# Editing a nanobody against a bacterial polymerase nucleotidyl transferase domain-containing protein

Target sequence: MTANDYKIARELKEMLASQTNLLDFRVFGSRARGDADTESDMDVFVEVESLTPEVKEKIHETTWAVGFKNFMVISPLIVSRFELEQTALRSSSIIRSITREGVTV

Starting nanobody, numbered sequentially along the chain: QVQLQESGGGLVQAGGSLRLSCAASGRTDGIIAMGWFRQAPGKEREFVATVIYLSGLTVYADFVKGRFTLSRDNAKNMVYLQMNSLKPEDTAVYYCGAQVREEDGNELVPYSYWGQGTQVTVSS

In silico complex, binder last:
């Protein structure tokens, strides 16, 4: 990850932590692997304790607004603790990839 | 689609003030954020200020240091940038930007829309 990517990701994490019960936050995908270009999306993994429609909307709008401010598309993958612990999502290829390659900020 | 129309730019002496206005029209019900960006000659466009619609949160670039105030009139889909204590380094084209939630296949994704820009020139 570039220093600029790291700065943007930390700003987003701090805003989300102030607005939600954030349990985990990671950058994943091409920016985490280091094979992104300047036009690549930033993919972020967002785990919260409880996910309601209102919490999900807040996460989307905050994430997109940070991207807007920084001329970057930031795409959130939003999950609850329940989904990770109680459903097949825990074993999915995307969650395994985030566990392996995700960068905490 | 969202269309943005800026107004209020002009020539002002250092220490002076200007108020920029931006009107959004078209499909405005999906607006996530609106704000102001600027671009000086030979420089990249940089963030000035934005408001996030859902929370009402206003965010400013560090260089603003309380000199500019973003406000919004929800009934008119307008945002304003009150610019005080202007300095020659504030000289730039100021762009209104909007981020809008739109459908792309099975997903909601953000799209950015930009105005044509309004020139602000601050003389020493």

All structures and binding changes described here come from computation, not laboratory measurement.

1. The mutant I52F/P110R is predicted to impair binding severely, and no reliable complex emerges. In the starting design, CDR2 residue I52 rests against target A65, and CDR3 residue P110 against target W64. Both replacements are larger, so either may crowd the target helix.

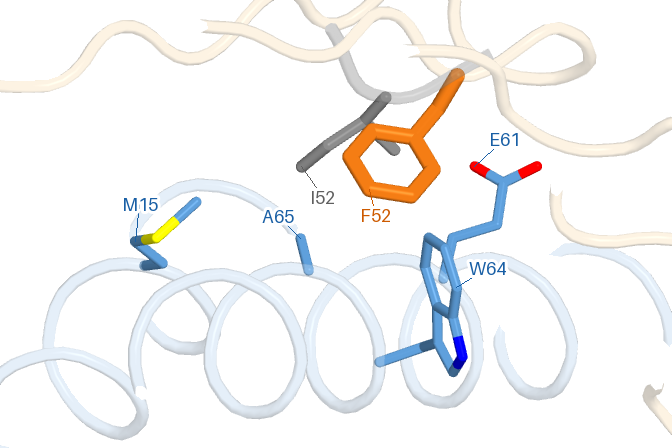
I52F near target M15, E61, W64 and A65, with the old side chain gray, the new one orange and target residues blue. Only one of the repeated predictions is pictured each time, with dashes for its possible hydrogen bonds; a bond that most other predictions lack is treated as absent in the text.

2. With I32H/P110F, computed binding drops steeply and the placement becomes uncertain. I32, in CDR1, normally contacts target E61 and W64. Two new rings around that tryptophan may be more than the space allows.

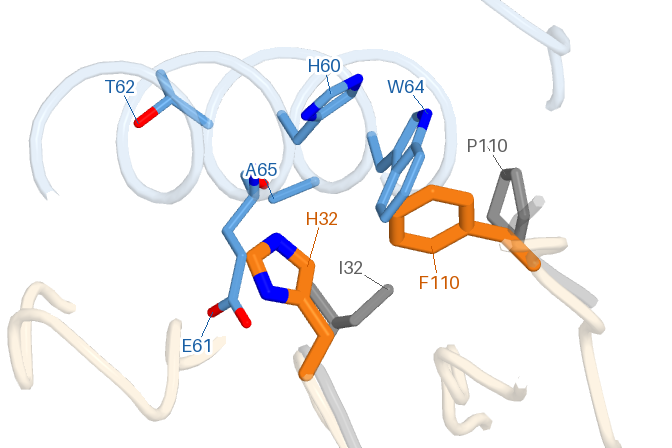
I32H/P110F laid onto the earlier pose, with target H60, E61, W64 and A65.

3. G30S/I32V/Q99P is predicted to bind more weakly. CDR1 position 30 has no stable contact either way, and V32 keeps target W64 but loses E61. In CDR3, proline gives up Q99's hydrogen bonds to the backbone of target W64 and A65, retaining only F68. The nanobody shifts: its L108 and Y111 gain contacts, while its A33 leaves target F68 and its W114 leaves target F71.

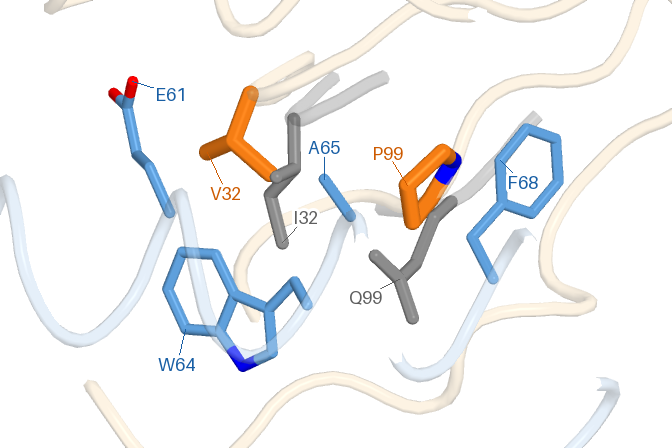
Q99P and I32V with target E61, W64, A65 and F68.

4. R101V leaves predicted affinity about the same, so the starting design remains the incumbent. This CDR3 arginine forms salt bridges with target E57 and E61, whereas valine keeps only the contact with W64. The charge pairs apparently add little, as is common where water competes for them.

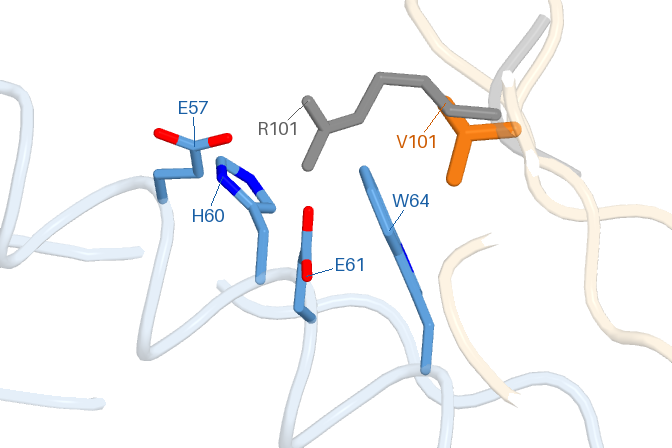
R101V with target E57, H60, E61 and W64.

5. For G35K/L54A, predicted affinity falls sharply, with no dependable binding mode. Binder G35 grazes target F68, and lysine would bring a long, charged chain toward that ring. In CDR2, alanine removes most of the side chain that meets target E57 and E61. Either edit could be responsible.

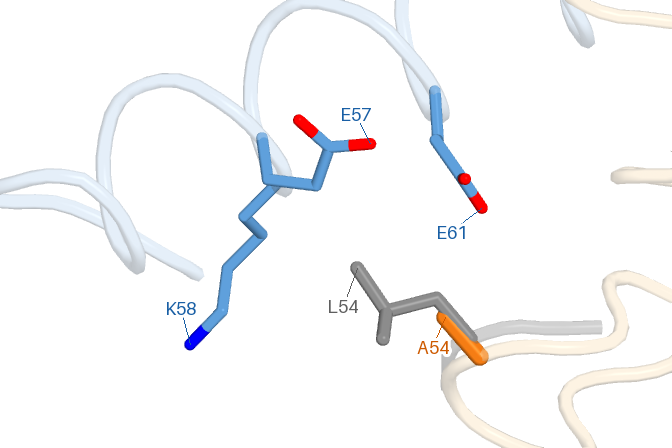
L54A laid onto the earlier pose, with target E57, K58 and E61.

6. Computed binding hardly moves with the CDR3 mutant Q99M/D104R/S112A, and it is not kept. M99 retains target F68 but loses the backbone hydrogen bonds, A112 moves closer to F68, and position 104 still has no lasting contact. Binder R101 also loses its salt bridge to target E57. Nonpolar contact may offset the missing polar bonds.

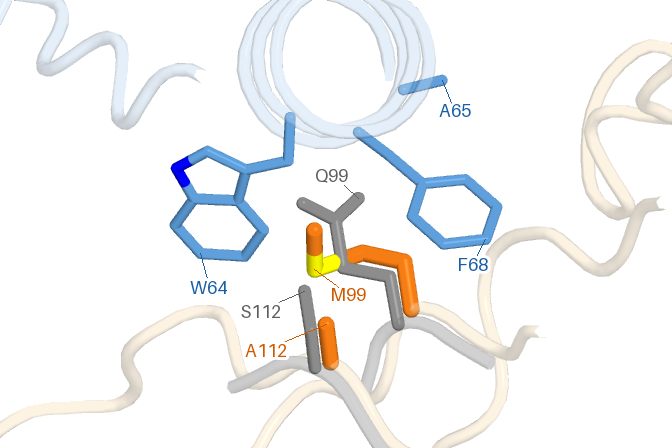
Q99M and S112A with target W64, A65 and F68.

7. L57I is predicted to improve binding, and this mutant becomes the incumbent. The CDR2 leucine only brushes target M15 and Q19, while isoleucine sits firmly against both. Branching closer to the backbone seems to put the same nonpolar bulk where these helix residues can meet it.

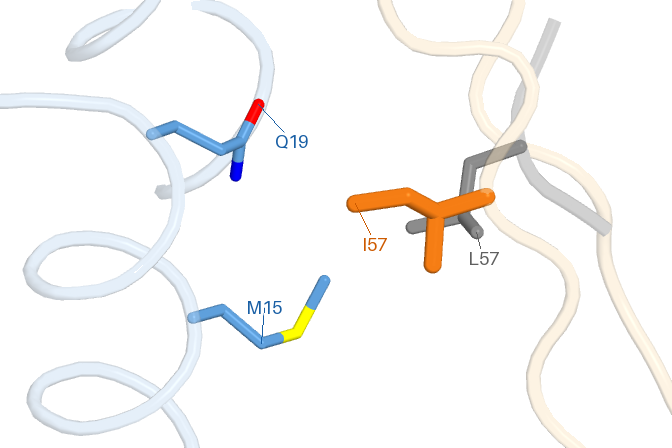
L57I with target M15 and Q19.

8. T50G/I52M/L108T sends computed binding far down, leaving no credible pose. In the incumbent, T50 lightly touches target F68 and K69, I52 meets A65, and L108 skims W64. The edits trade these for a glycine, a flexible chain and a small polar group, which may loosen both CDR2 and CDR3.

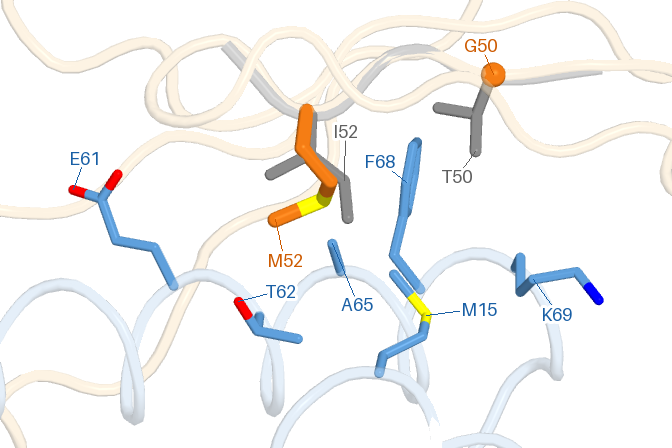
I52M and T50G laid onto the earlier pose, with target M15, E61, A65, F68 and K69.

9. R101Y/P110F is predicted to bind much more weakly and cannot be placed with confidence. Both original residues lie against target W64. Since R101V gives up the salt bridges at little apparent cost, added bulk or the loss of proline's rigidity is a likelier cause than lost charge.

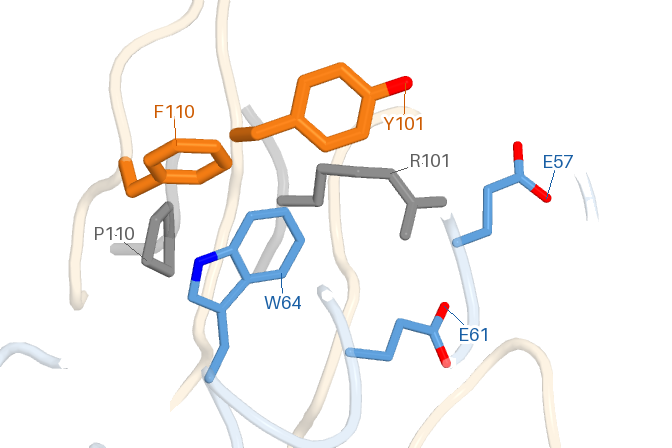
R101Y/P110F with target E57, E61 and W64.

10. Predicted affinity falls heavily with I32V/Q99D/S112A, and the complex is poorly defined. Binder Q99 and S112 both contact target F68 in the incumbent. Aspartate at 99 would put a negative charge beside that ring and W64, a plausible penalty, though the other edits may contribute.

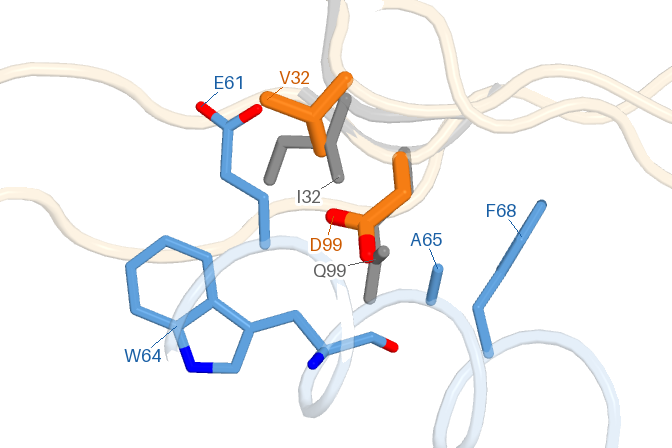
Q99D and I32V laid onto the earlier pose, with target E61, W64, A65 and F68.

11. G97D/R101N/P110T is predicted to impair binding greatly, again without a trustworthy pose. CDR3 residue G97 lies at the edge of target F68, and the other two residues contact W64. Three polar replacements probably suit this aromatic surface poorly.

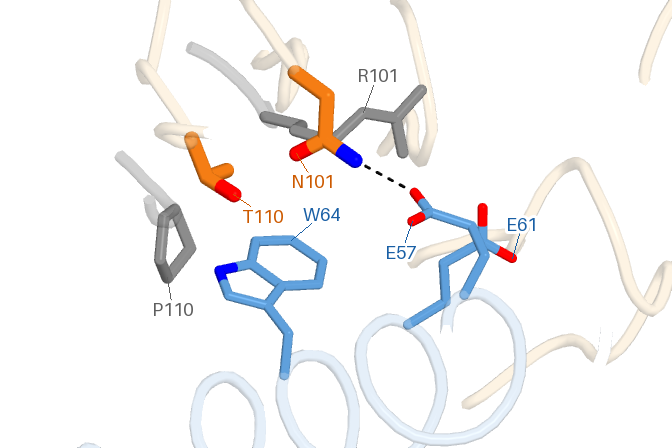
R101N and P110T with target E57, E61 and W64.

12. With I32L/R101V, computed binding goes down a long way. Both new residues touch target W64, but L32 loses E61 and V101 loses the salt bridges. CDR2 gains contacts with target E61 while letting go of Q19, K58 and K69. R101V alone is neutral in the starting design, so suspicion falls on leucine's shape or on the combination.

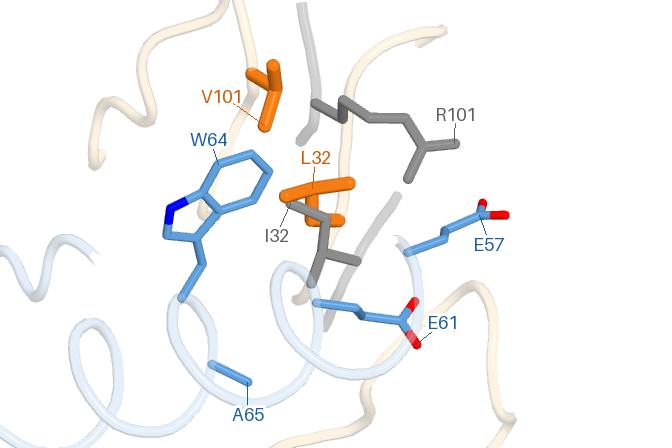
I32L/R101V with target E57, E61, W64 and A65.

13. The mutant Q99Y/P110Y is predicted to bind far more weakly, and its position on the target is unresolved. The original residues both meet target W64, and Q99 also reaches A65 and F68. Aromatic rings can stack favorably, but two tyrosines may simply not fit here.

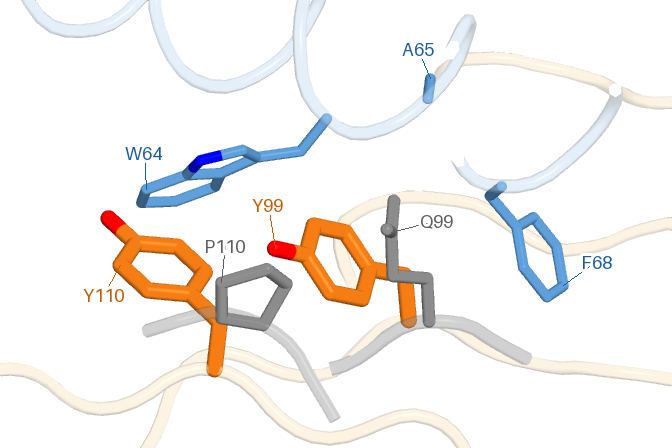
Q99Y/P110Y laid onto the earlier pose, with target W64, A65 and F68.

14. A33V/L54I raises predicted affinity substantially, and both edits enter the incumbent. In CDR1, V33 reaches target A65 as well as F68. I54 keeps leucine's contacts with target E57, K58 and E61, and binder I52 gains target M15. Binder Q99 loses its backbone hydrogen bonds and its contact with target W64. A closer nonpolar fit appears to outweigh those losses, though neither edit can be credited alone.

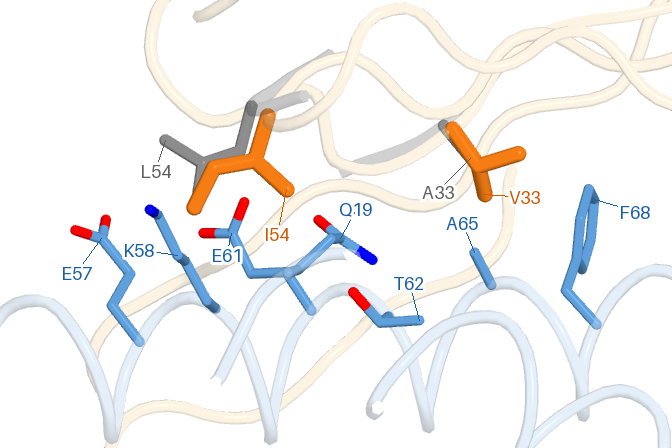
L54I and A33V with target E57, K58, E61, A65 and F68.

15. Computed binding goes down with I32R/S55F/V59W. R32 forms a salt bridge with target E61 but leaves W64. In CDR2, F55 reaches target Q19, K58 and T62, and W59 spreads from K69 to M15, A65 and V66. Binder Q99 regains target W64, but I52 loses M15 and I54 loses E57 and K58. The large side chains may win their contacts by displacing better-fitting neighbors.

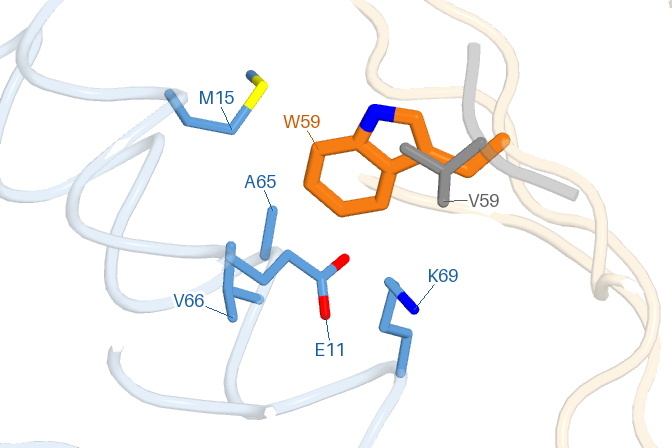
V59W with target E11, M15, A65, V66 and K69.

16. G97L is predicted to impair binding drastically, and no convincing complex remains. Glycine makes only glancing contact with target F68. That even a nonpolar replacement fares so poorly suggests there is little room for a side chain, or that CDR3 needs glycine's backbone freedom here.

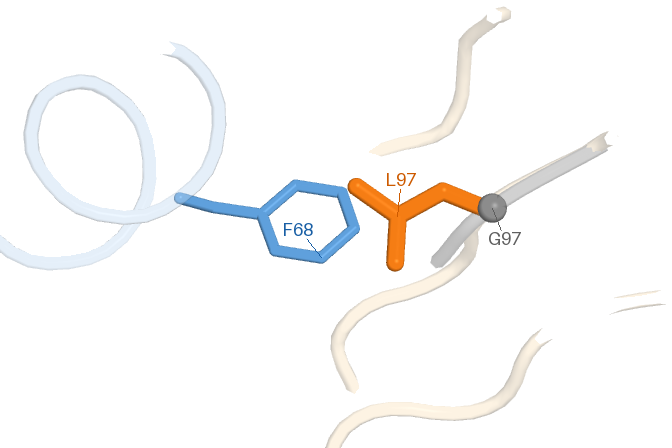
G97L laid onto the earlier pose, with target F68.

17. For P110Q/S112N, predicted affinity plunges and the pose is unreliable. Two amides replace the proline against target W64 and the small serine near F68. They may be too polar for these rings, and CDR3 may lose the shape proline gives it.

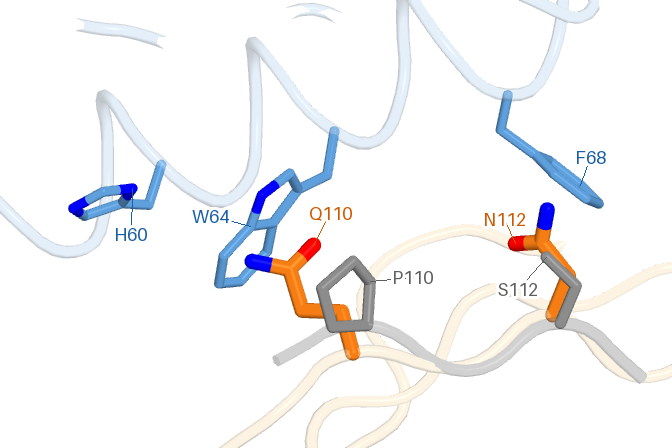
P110Q/S112N laid onto the earlier pose, with target H60, W64 and F68.

18. I54L/S55T is predicted to bind more weakly. L54 meets the same target residues as isoleucine (E57, K58 and E61), and T55, like serine, just grazes Q19. The only contact lost is between binder I52 and target M15, so the contacts explain little.

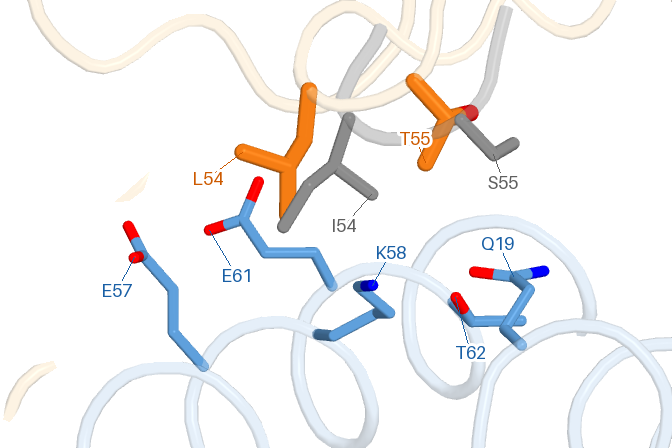
I54L/S55T with target Q19, E57, K58, E61 and T62.

19. With I32V/S55T/L108P, computed binding goes up, and the mutant replaces the incumbent. V32 keeps target E61 and W64, T55 meets K58, and P108 settles against H60 and W64, where leucine only skims the tryptophan. Binder I52 gains target E61, and the I54 backbone hydrogen-bonds to it. Contacts from binder V33 to F68, I52 to M15 and V59 to K69 are lost. I32V and S55T also occur in mutants predicted to be weaker, so the gain may come from proline stiffening CDR3 or from the combination.

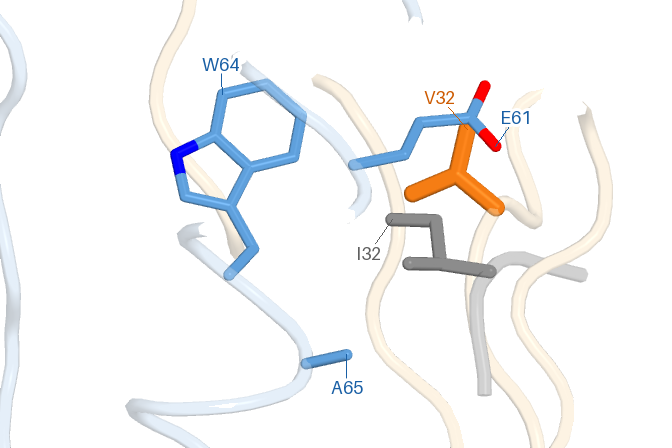
I32V with target E61, W64 and A65.

The best design overall carries I32V/A33V/L54I/S55T/L57I/L108P. It has a confidently modelled interface and is predicted to bind far more tightly than the starting nanobody.

Final sequence: QVQLQESGGGLVQAGGSLRLSCAASGRTDGIVVMGWFRQAPGKEREFVATVIYITGITVYADFVKGRFTLSRDNAKNMVYLQMNSLKPEDTAVYYCGAQVREEDGNEPVPYSYWGQGTQVTVSS

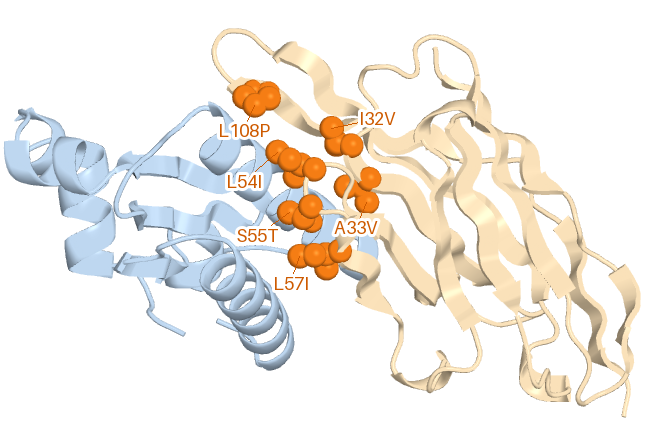
The whole final complex, with the target pale blue, the binder pale orange and the side chains that differ from the start as orange spheres.

The predictions favor a close, largely nonpolar fit along the target helix from E57 to K69. Target W64 is surrounded by binder V32, R101, P108 and P110. Target F68, K69 and F71 meet the framework residues F37, R45, F47 and W114, which no mutant tests. Compact side chains that branch near the backbone suit the rest: valine at binder 33 and isoleucine at 52 over target A65, isoleucine at 54 and threonine at 55 near K58, and isoleucine at 57 against Q19. Of the retained edits, only L57I is tested alone.

The salt bridges of binder R101 and the hydrogen bonds of Q99 appear dispensable. The predictions favor keeping glycine at 97 and proline at 110, although every replacement of that proline comes with other edits. They disfavor large rings crowded around target W64, new charges beside F68, and bulk that adds contacts at the expense of the existing fit.